Minibinder design against a Coriobacteriales uracil-DNA glycosylase-like protein

The target is a uracil-DNA glycosylase-like domain-containing protein from Coriobacteriales. Its sequence, possibly a single domain of the protein, is: MGKLPQSGREHIVNPLPPIVDRDSRVLLLGSMPSPKSREIGFYFGNPQNRFWRVMAGLWGEKPLESSEEKIRFCHLHHVAICDVLKACDIIGASDASIENPVPNDIASLLEQANIVQIYTLGGMATRLYHRHIEPTTHLAATSLPSTSPANARMTLDDLISAFTVVRKTAEAFR

The starting design is a helical minibinder of 64 residues: MPPEDRRRVRRRLDRLEPLALDRLPDPGDRDAVRAGAREAIGQGGNFTAFAAVMRPILLEAQAR

A model of the two together, with the target as the first chain:
């Protein structure tokens, strides 16, 4: 057994591969997947996270249920998904507790697809992207609100409205 | 900018400019995108600058 982190802080390596194909046009970045998402093995996997409801709502489609449906949706609509971090030390799902960030190699990801716009979801992802990733990609991200239940201020409809630029940009480059 | 980053940004511009032009039948819009690409190259591969020119032109053309 390795040394336990102080106060429940754990070293986490991001287990999720990017969702991307050659026809991806926009890239959405979270900071680090929640414990539930890591347990399930898929992005935004906490049932209380509104991300997949927002995405389905953007295109007026039925709810997305399985991981396979979600991947197909992303490829169909030219959306890539990844996270800013490859690894960090974190307490639970607390973005504010993130220490020792190790960024993902987003610059290499951009070589795999013609990504024209990067969106960062929530303040922590936005700060980490600007500090650690933007210097290597030379592409500024646009910040979007978090779809986490912790963002209680915004309704599902508020989030769909805020995410409208994702669909517009993805379709403009289809 | 490190030389490898410059090469990566240039490769991205070379891929994306034609895709944008394929969406723009108006010659004035095409000229604006081409000028934006040249400006981005002149700024050492500033891809943010290219995107800032390109996106509004494409969104406006899509609305027409």
């Amino acid at each position: 057994m390795g040394k336990l982190p102080q106060s429940g802080r754990e070293h986490i390596v991001n287990p999720l591969p990017p969702i991307v194909d050659r026809d991806s046009r926009v890239l959405l970045l979270g900071s680090m997947p929640s414990p539930k998402s890591r347990e399930i093995g898929f992005y935004f996997g906490n049932p209380q996270n509104r991300f997949w409801r927002v995405m389905a709502g953007l295109w007026g489609e039925k709810p997305l249920e399985s991981s396979e449906e979600k991947i197909r949706f992303c490829h169909l609509h030219h959306v890539a998904i990844c996270d800013v971090l490859k690894a960090c030390d974190i307490i639970g799902a607390s973005d504010a507790s993130i220490e020792n960030p190790v960024p993902n190699d987003i610059a290499s990801l951009l070589e795999q697809a013609n990504i024209v716009q990067i969106y960062t979801l929530g303040g922590m992802a936005t700060r980490l992207y600007h500090r650690h990733i933007e210097p290597t990609t030379h592409l500024a991200a646009t910040s979007l609100p978090s779809t986490s239940p912790a963002n209680a201020r915004m309704t599902l409809d508020d989030l769909i409205s805020a995410f409208t630029v994702v669909r517009k940009t993805a379709e403009a480059f289809r | 900018m490190p030389p490898e980053d410059r090469r990566r940004v240039r490769r991205r511009l070379d891929r994306l400019e034609p895709l944008a032009l394929d969406r723009l039948p108006d010659p004035g819009d095409r000229d604006a995108v081409r000028a934006g690409a040249r400006e981005a190259i002149g700024q050492g591969g500033n891809f943010t600058a290219f995107a800032a020119v390109m996106r509004p032109i494409l969104l406006e053309a899509q609305a027409r």

The site spans three stretches of the target, roughly A107 to V116, P135 to A140, and V165 to R174. Their helices and loops offer an acidic side chain at E111, polar ones at N114 and H138, accessible backbone groups, and nonpolar surface at V116, L139 and F173. The binder meets them mainly with its first and third helices.

All structures and binding effects here are computed estimates that await experimental testing. Each trial edits the incumbent, meaning the best binder so far, and is compared with it.

Trial 1 makes A20Q in the first helix, where alanine only grazes target F173. Predicted affinity falls sharply. The variant has no reliably modelled binding position, so its contacts are unknown, but a longer, polar side chain may fit poorly beside the aromatic ring.

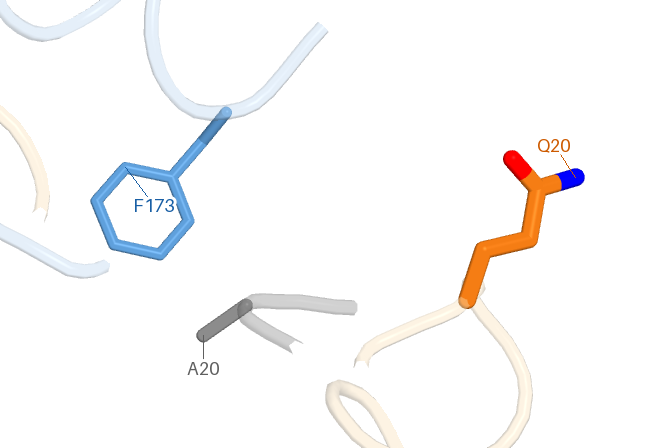
A20Q beside target F173, with the old side chain in gray, the new one in orange and target residues in blue. These views use one predicted model apiece and draw its polar contacts as dashes; some don't hold up in repeat predictions, and the text doesn't count them.

Trial 2 makes R23Q, replacing a first-helix arginine that hydrogen bonds to the backbone of target R174. The result is a large predicted loss, with no dependable placement on the target. Glutamine can donate hydrogen bonds too, but it is shorter and uncharged and may not reach the same backbone group.

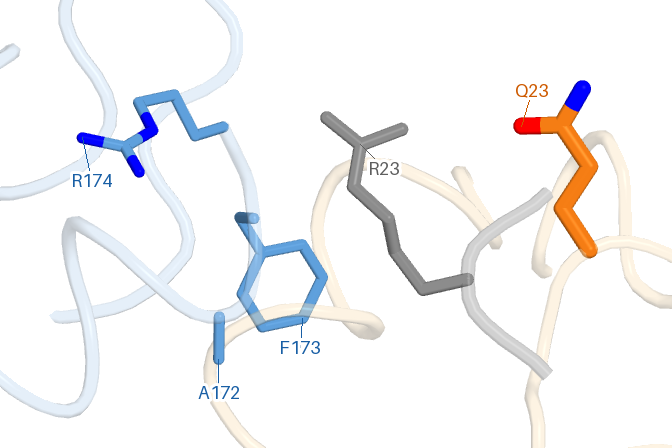
R23Q with target A172, F173 and R174.

Trial 3 combines R8L, M54L and L58M. Binder R8 lies against target E111, while on the third helix M54 contacts target V116 and F173, and L58 also meets F173. The modelled interface deteriorates greatly, leaving the new contacts undefined. Removing a positive charge beside glutamate could be responsible, as could reshaping the nonpolar packing, and the trial cannot separate the two.

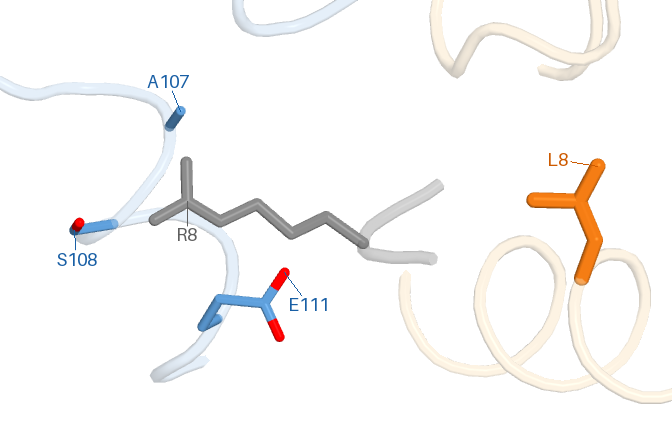
R8L with target A107, S108 and E111.

Trial 4 brings together D5L, R8I and F47D. Binder D5 lightly brushes target P135, T136 and H138, and R8 rests on E111. Binder F47, in the third helix, shares a backbone hydrogen bond with target H138 and lies against L139. Predicted affinity decreases steeply, and the binding position becomes uncertain. Aspartate is plausibly a poor partner for a leucine surface, though either of the other edits may contribute.

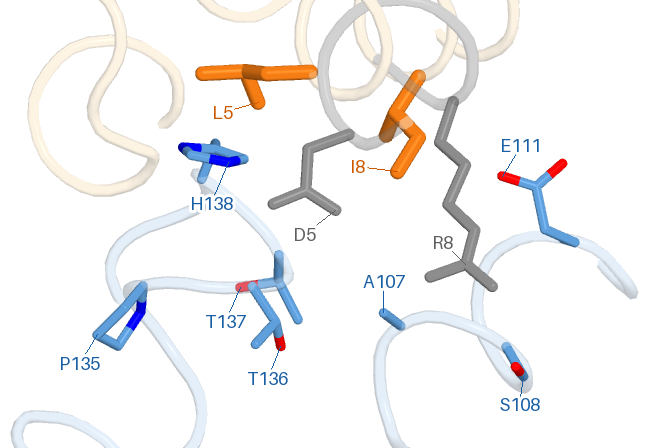
R8I and D5L near target residues including E111, P135, T136 and H138.

Trial 5 makes Q62D near the end of the third helix, where glutamine contacts target A172. Predicted affinity falls, though less severely than in the preceding trials. No trustworthy arrangement emerges for the complex. The shorter aspartate may give up the contact, and its charge may be unwelcome near target E171.

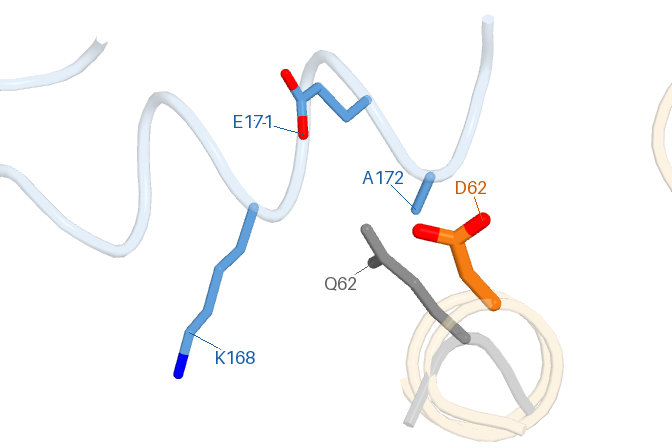
Q62D with target K168, E171 and A172.

Trial 6 combines L16V, F47W and L59P. Binder L16 sits against target N114 and V116, F47 engages H138 and L139, and L59 touches K168. A large predicted loss follows, without a clear binding position. Proline could disrupt the third helix, valine shortens the reach toward the target, and tryptophan adds bulk, but none is tested alone.

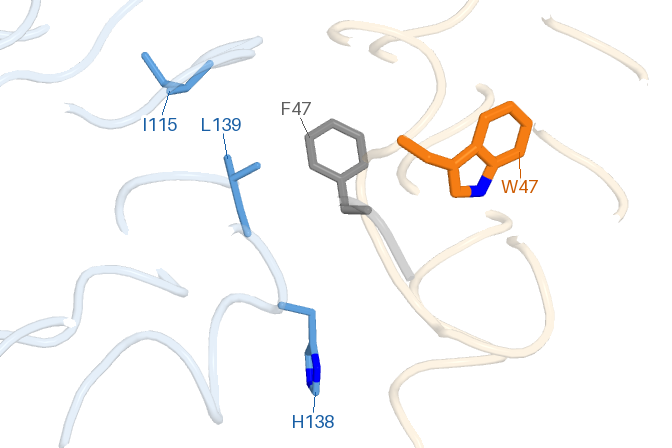
F47W with target I115, H138 and L139.

Trial 7 makes L16F, R23P and M54S. Binder L16 and M54 share target V116 and also touch N114 and F173 respectively, while R23 bonds to the target backbone at R174. The modelled interface deteriorates severely, and new contacts cannot be assigned. Possible causes include crowding by phenylalanine, a lost hydrogen bond and strained helix from proline, and reduced nonpolar coverage by serine.

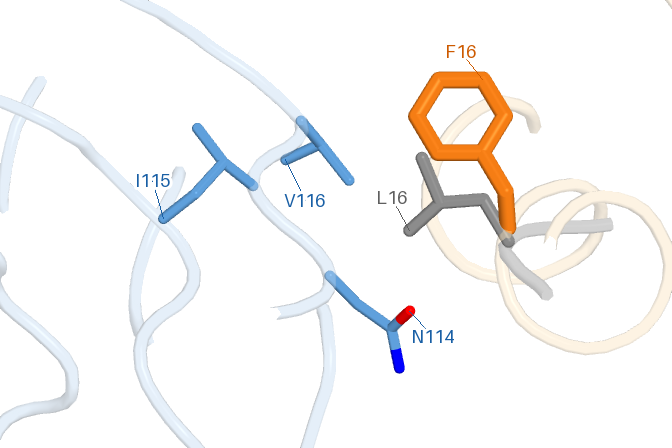
L16F with target N114, I115 and V116.

Trial 8 pairs M1Q with A20E. The binder's terminal methionine leans on target H138, and A20 sits at the edge of target F173. Predicted affinity decreases greatly, with no settled position for the binder. This echoes A20Q and suggests that position 20 tolerates long polar side chains poorly, although M1Q may share the cost.

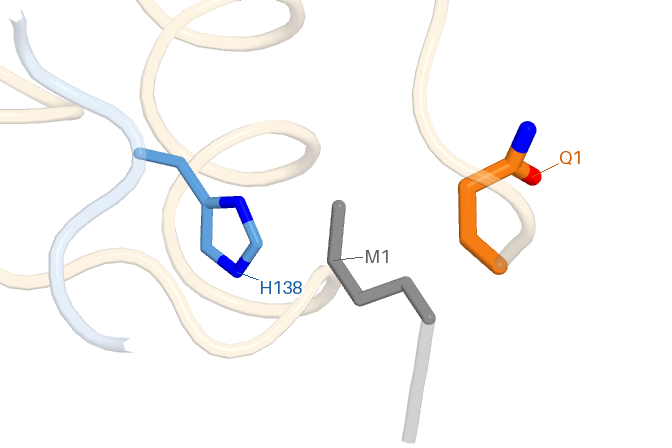
M1Q with target H138.

Trial 9 pairs M1L with R12E. Binder M1 contacts target H138, while R12 in the first helix lies against target L110 and hydrogen bonds to the backbone of T137. The predicted loss is large, and the complex is too uncertain to read. Glutamate cannot replace arginine as a donor to a backbone carbonyl, which is a plausible explanation, but the effect of M1L is unresolved.

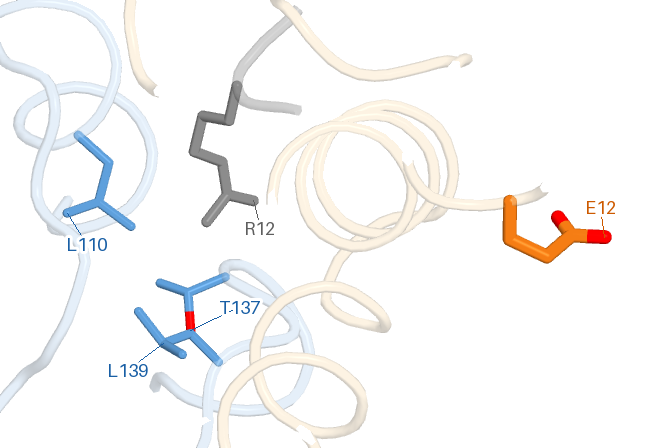
R12E with target L110, T137 and L139.

Trial 10 makes G45Y and L59M. Binder G45, in the loop before the third helix, has only marginal contact with target H138, and L59 rests against target K168. Predicted affinity falls steeply, and no reliable contacts can be described. Tyrosine might crowd or reshape the loop, or the more flexible methionine might pack less well.

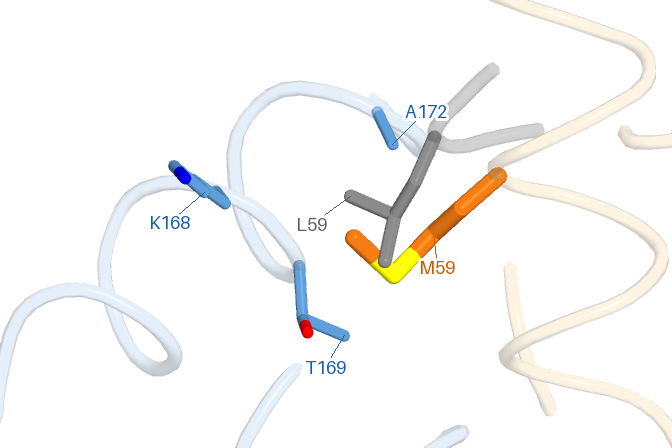
L59M with target K168, T169 and A172.

Trial 11 makes A51R in the third helix, where alanine just reaches target V116 and L139. The modelled interface deteriorates sharply, so the starting design is still the incumbent. Although the variant cannot be placed with confidence, a long, charged side chain probably has too little room against this nonpolar patch.

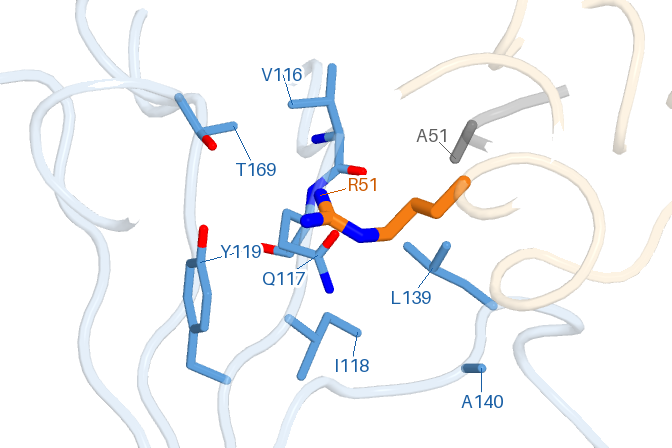
A51R among target residues including V116, Q117, L139 and A140.

Trial 12 combines two binder loop edits, P25S and G45L. P25 has no persistent contact with the target, and G45 skims target H138. Predicted affinity rises greatly, and this variant becomes the incumbent. Neither new side chain holds a target contact. Elsewhere, binder D5 now packs against and hydrogen bonds to target H138, and binder L16 trades target N114 for F173. Binder R12 loses its packing with target L110, and T48 loses its backbone-to-backbone bond with H138. The loops may let the helices settle differently, but neither edit can be credited alone. Given trial 10, it is notable that position 45 need not be glycine.

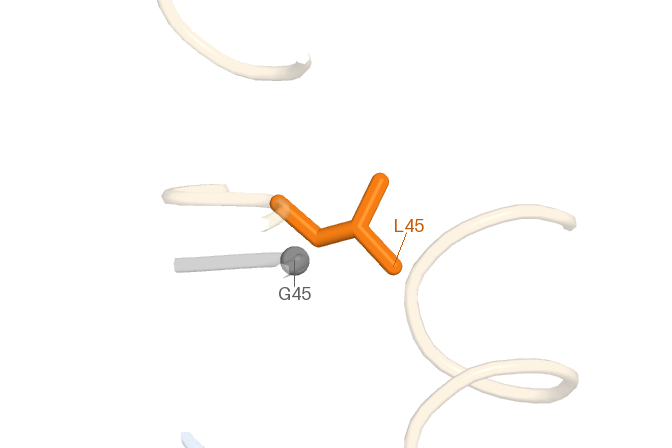
G45L, with no target residue close enough to be drawn.

Trial 13 makes L58Q on the new incumbent, whose leucine covers target A172 and F173. Predicted affinity decreases, and the edit is dropped. Glutamine keeps only the F173 contact. Binder R12, L19 and R55 gain contacts with target L110, R25 and V116 respectively, but binder R23 loses its bonds to the target backbone at E171 and A172, and F47 leaves V116. A polar amide probably suits this nonpolar surface less well than leucine.

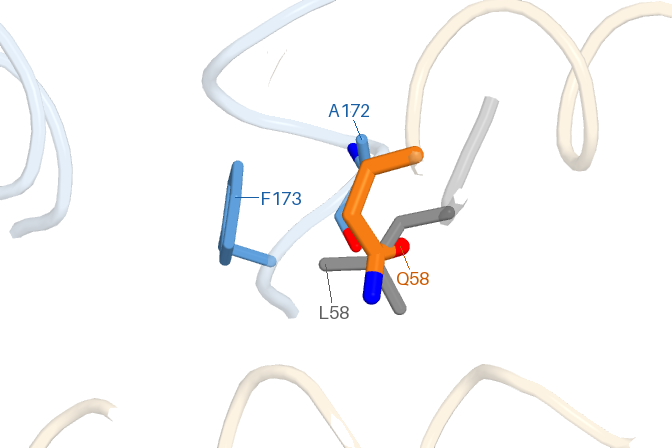
L58Q with target A172 and F173.

Trial 14 makes R15E in the first helix, where arginine both touches and hydrogen bonds to target N114. This brings a large predicted loss and no dependable binding position. The edit removes a long hydrogen-bond donor and may set a negative charge against the carbonyls of the target loop.

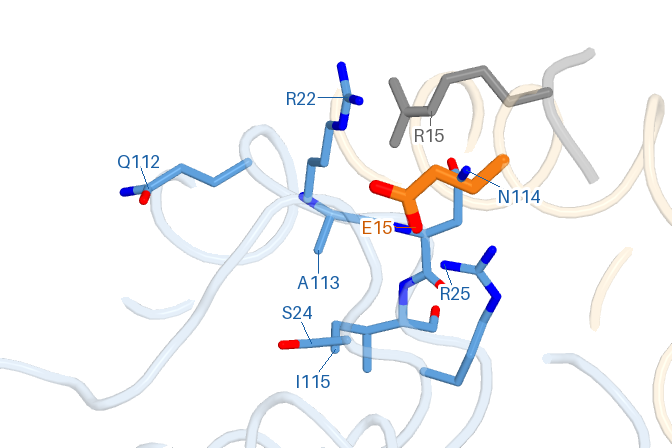
R15E near target residues including R25, A113 and N114.

Trial 15 combines L13I in the first helix with A32R and A37K in the second. None of the original residues keeps a target contact. The modelled interface improves, and all three edits are carried forward. The new residues also stay off the target. Binder R12 regains target L110, and R15 adds a bond to the backbone of E111. Meanwhile binder R23 loses its bonds to the target backbone at E171 and A172 and approaches the like-charged target R25, and binder L59 leaves K168. These mixed changes do not clearly explain the gain, which may come through the binder's own fold.

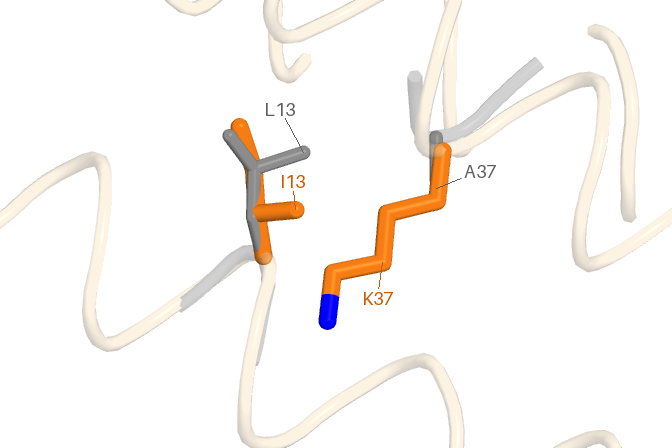
L13I and A37K, with no target residue near enough to show.

Trial 16 makes P56Q, at a third-helix position with no lasting target contact. Predicted affinity increases, and the edit joins the incumbent. Glutamine does not engage the target either, but binder A51 now packs against target V116, while Q62 loses a bond to the target backbone at E171. Replacing proline restores a backbone hydrogen-bond donor, which may make the helix more regular and seat it better.

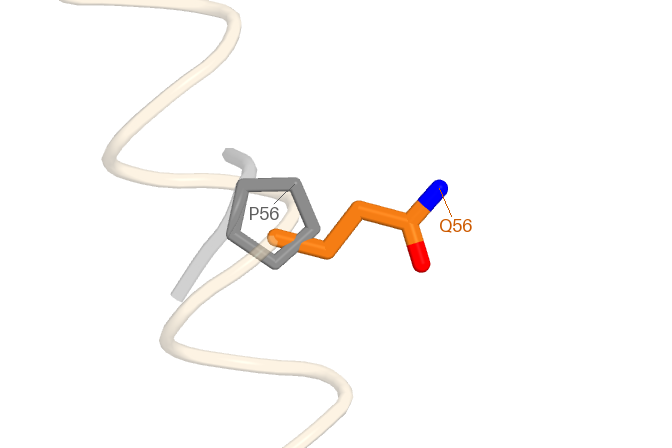
P56Q, with no target residue within drawing range.

Trial 17 combines M1A, V9S and R11K. Binder M1 and V9 both lie against target H138, and R11 forms a salt bridge with target E111. Predicted affinity falls sharply, and the incumbent stays. The new contacts are uncertain. Smaller side chains may leave the histidine poorly covered, and lysine may miss arginine's geometry despite keeping its charge.

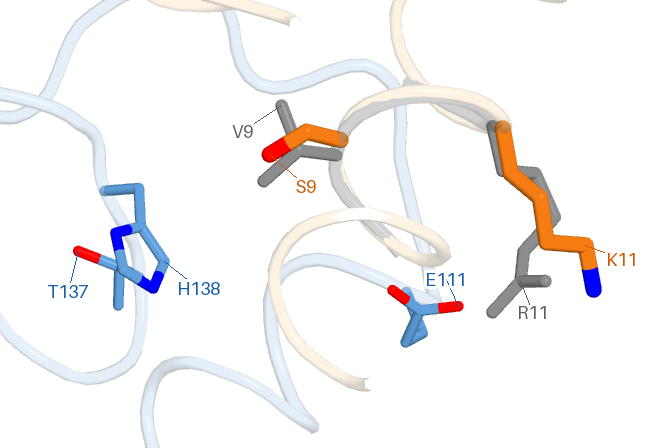
V9S and R11K with target E111, T137 and H138.

The best design is that of trial 16, which carries L13I, P25S, A32R, A37K, G45L and P56Q. It has a confidently modelled interface and a large predicted gain over the start. Its sequence is: MPPEDRRRVRRRIDRLEPLALDRLSDPGDRDRVRAGKREAIGQGLNFTAFAAVMRQILLEAQAR

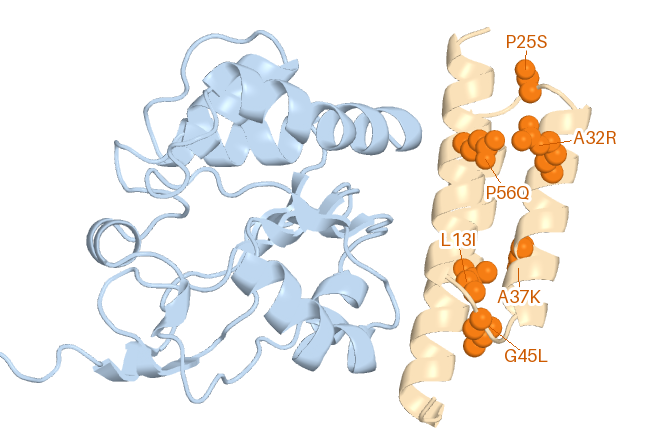
The final complex, with the target in pale blue, the binder in pale orange and side chains that differ from the start as orange spheres.

The predictions favor a binder whose first helix presents arginines to the target's acidic and backbone groups. Binder R8 and R11 meet target E111, R12 bonds to the backbone of T137, R15 bonds to N114 and the backbone of L110, E111 and A113, and R23 reaches the backbone of R174. Single edits support arginine at 15 and 23, while the evidence for the others comes from combined edits.

They also favor nonpolar coverage of target V116, L139, A172 and F173, supplied by binder L16, L19, F47, A51, M54, L58 and L59. Binder M1, D5 and V9 surround target H138, and binder T48, R55 and Q62 add hydrogen bonds to target A140, T169 and A172 respectively. Alanine is preferred at binder positions 20 and 51 over the longer polar or charged residues tried. Other choices to avoid are acidic residues at 15 and 62, glutamine at 23 and 58, and proline at 56. Every retained edit lies at a position without steady target contact, so the predictions favor preserving this binding face while varying the loops and helix positions that support it.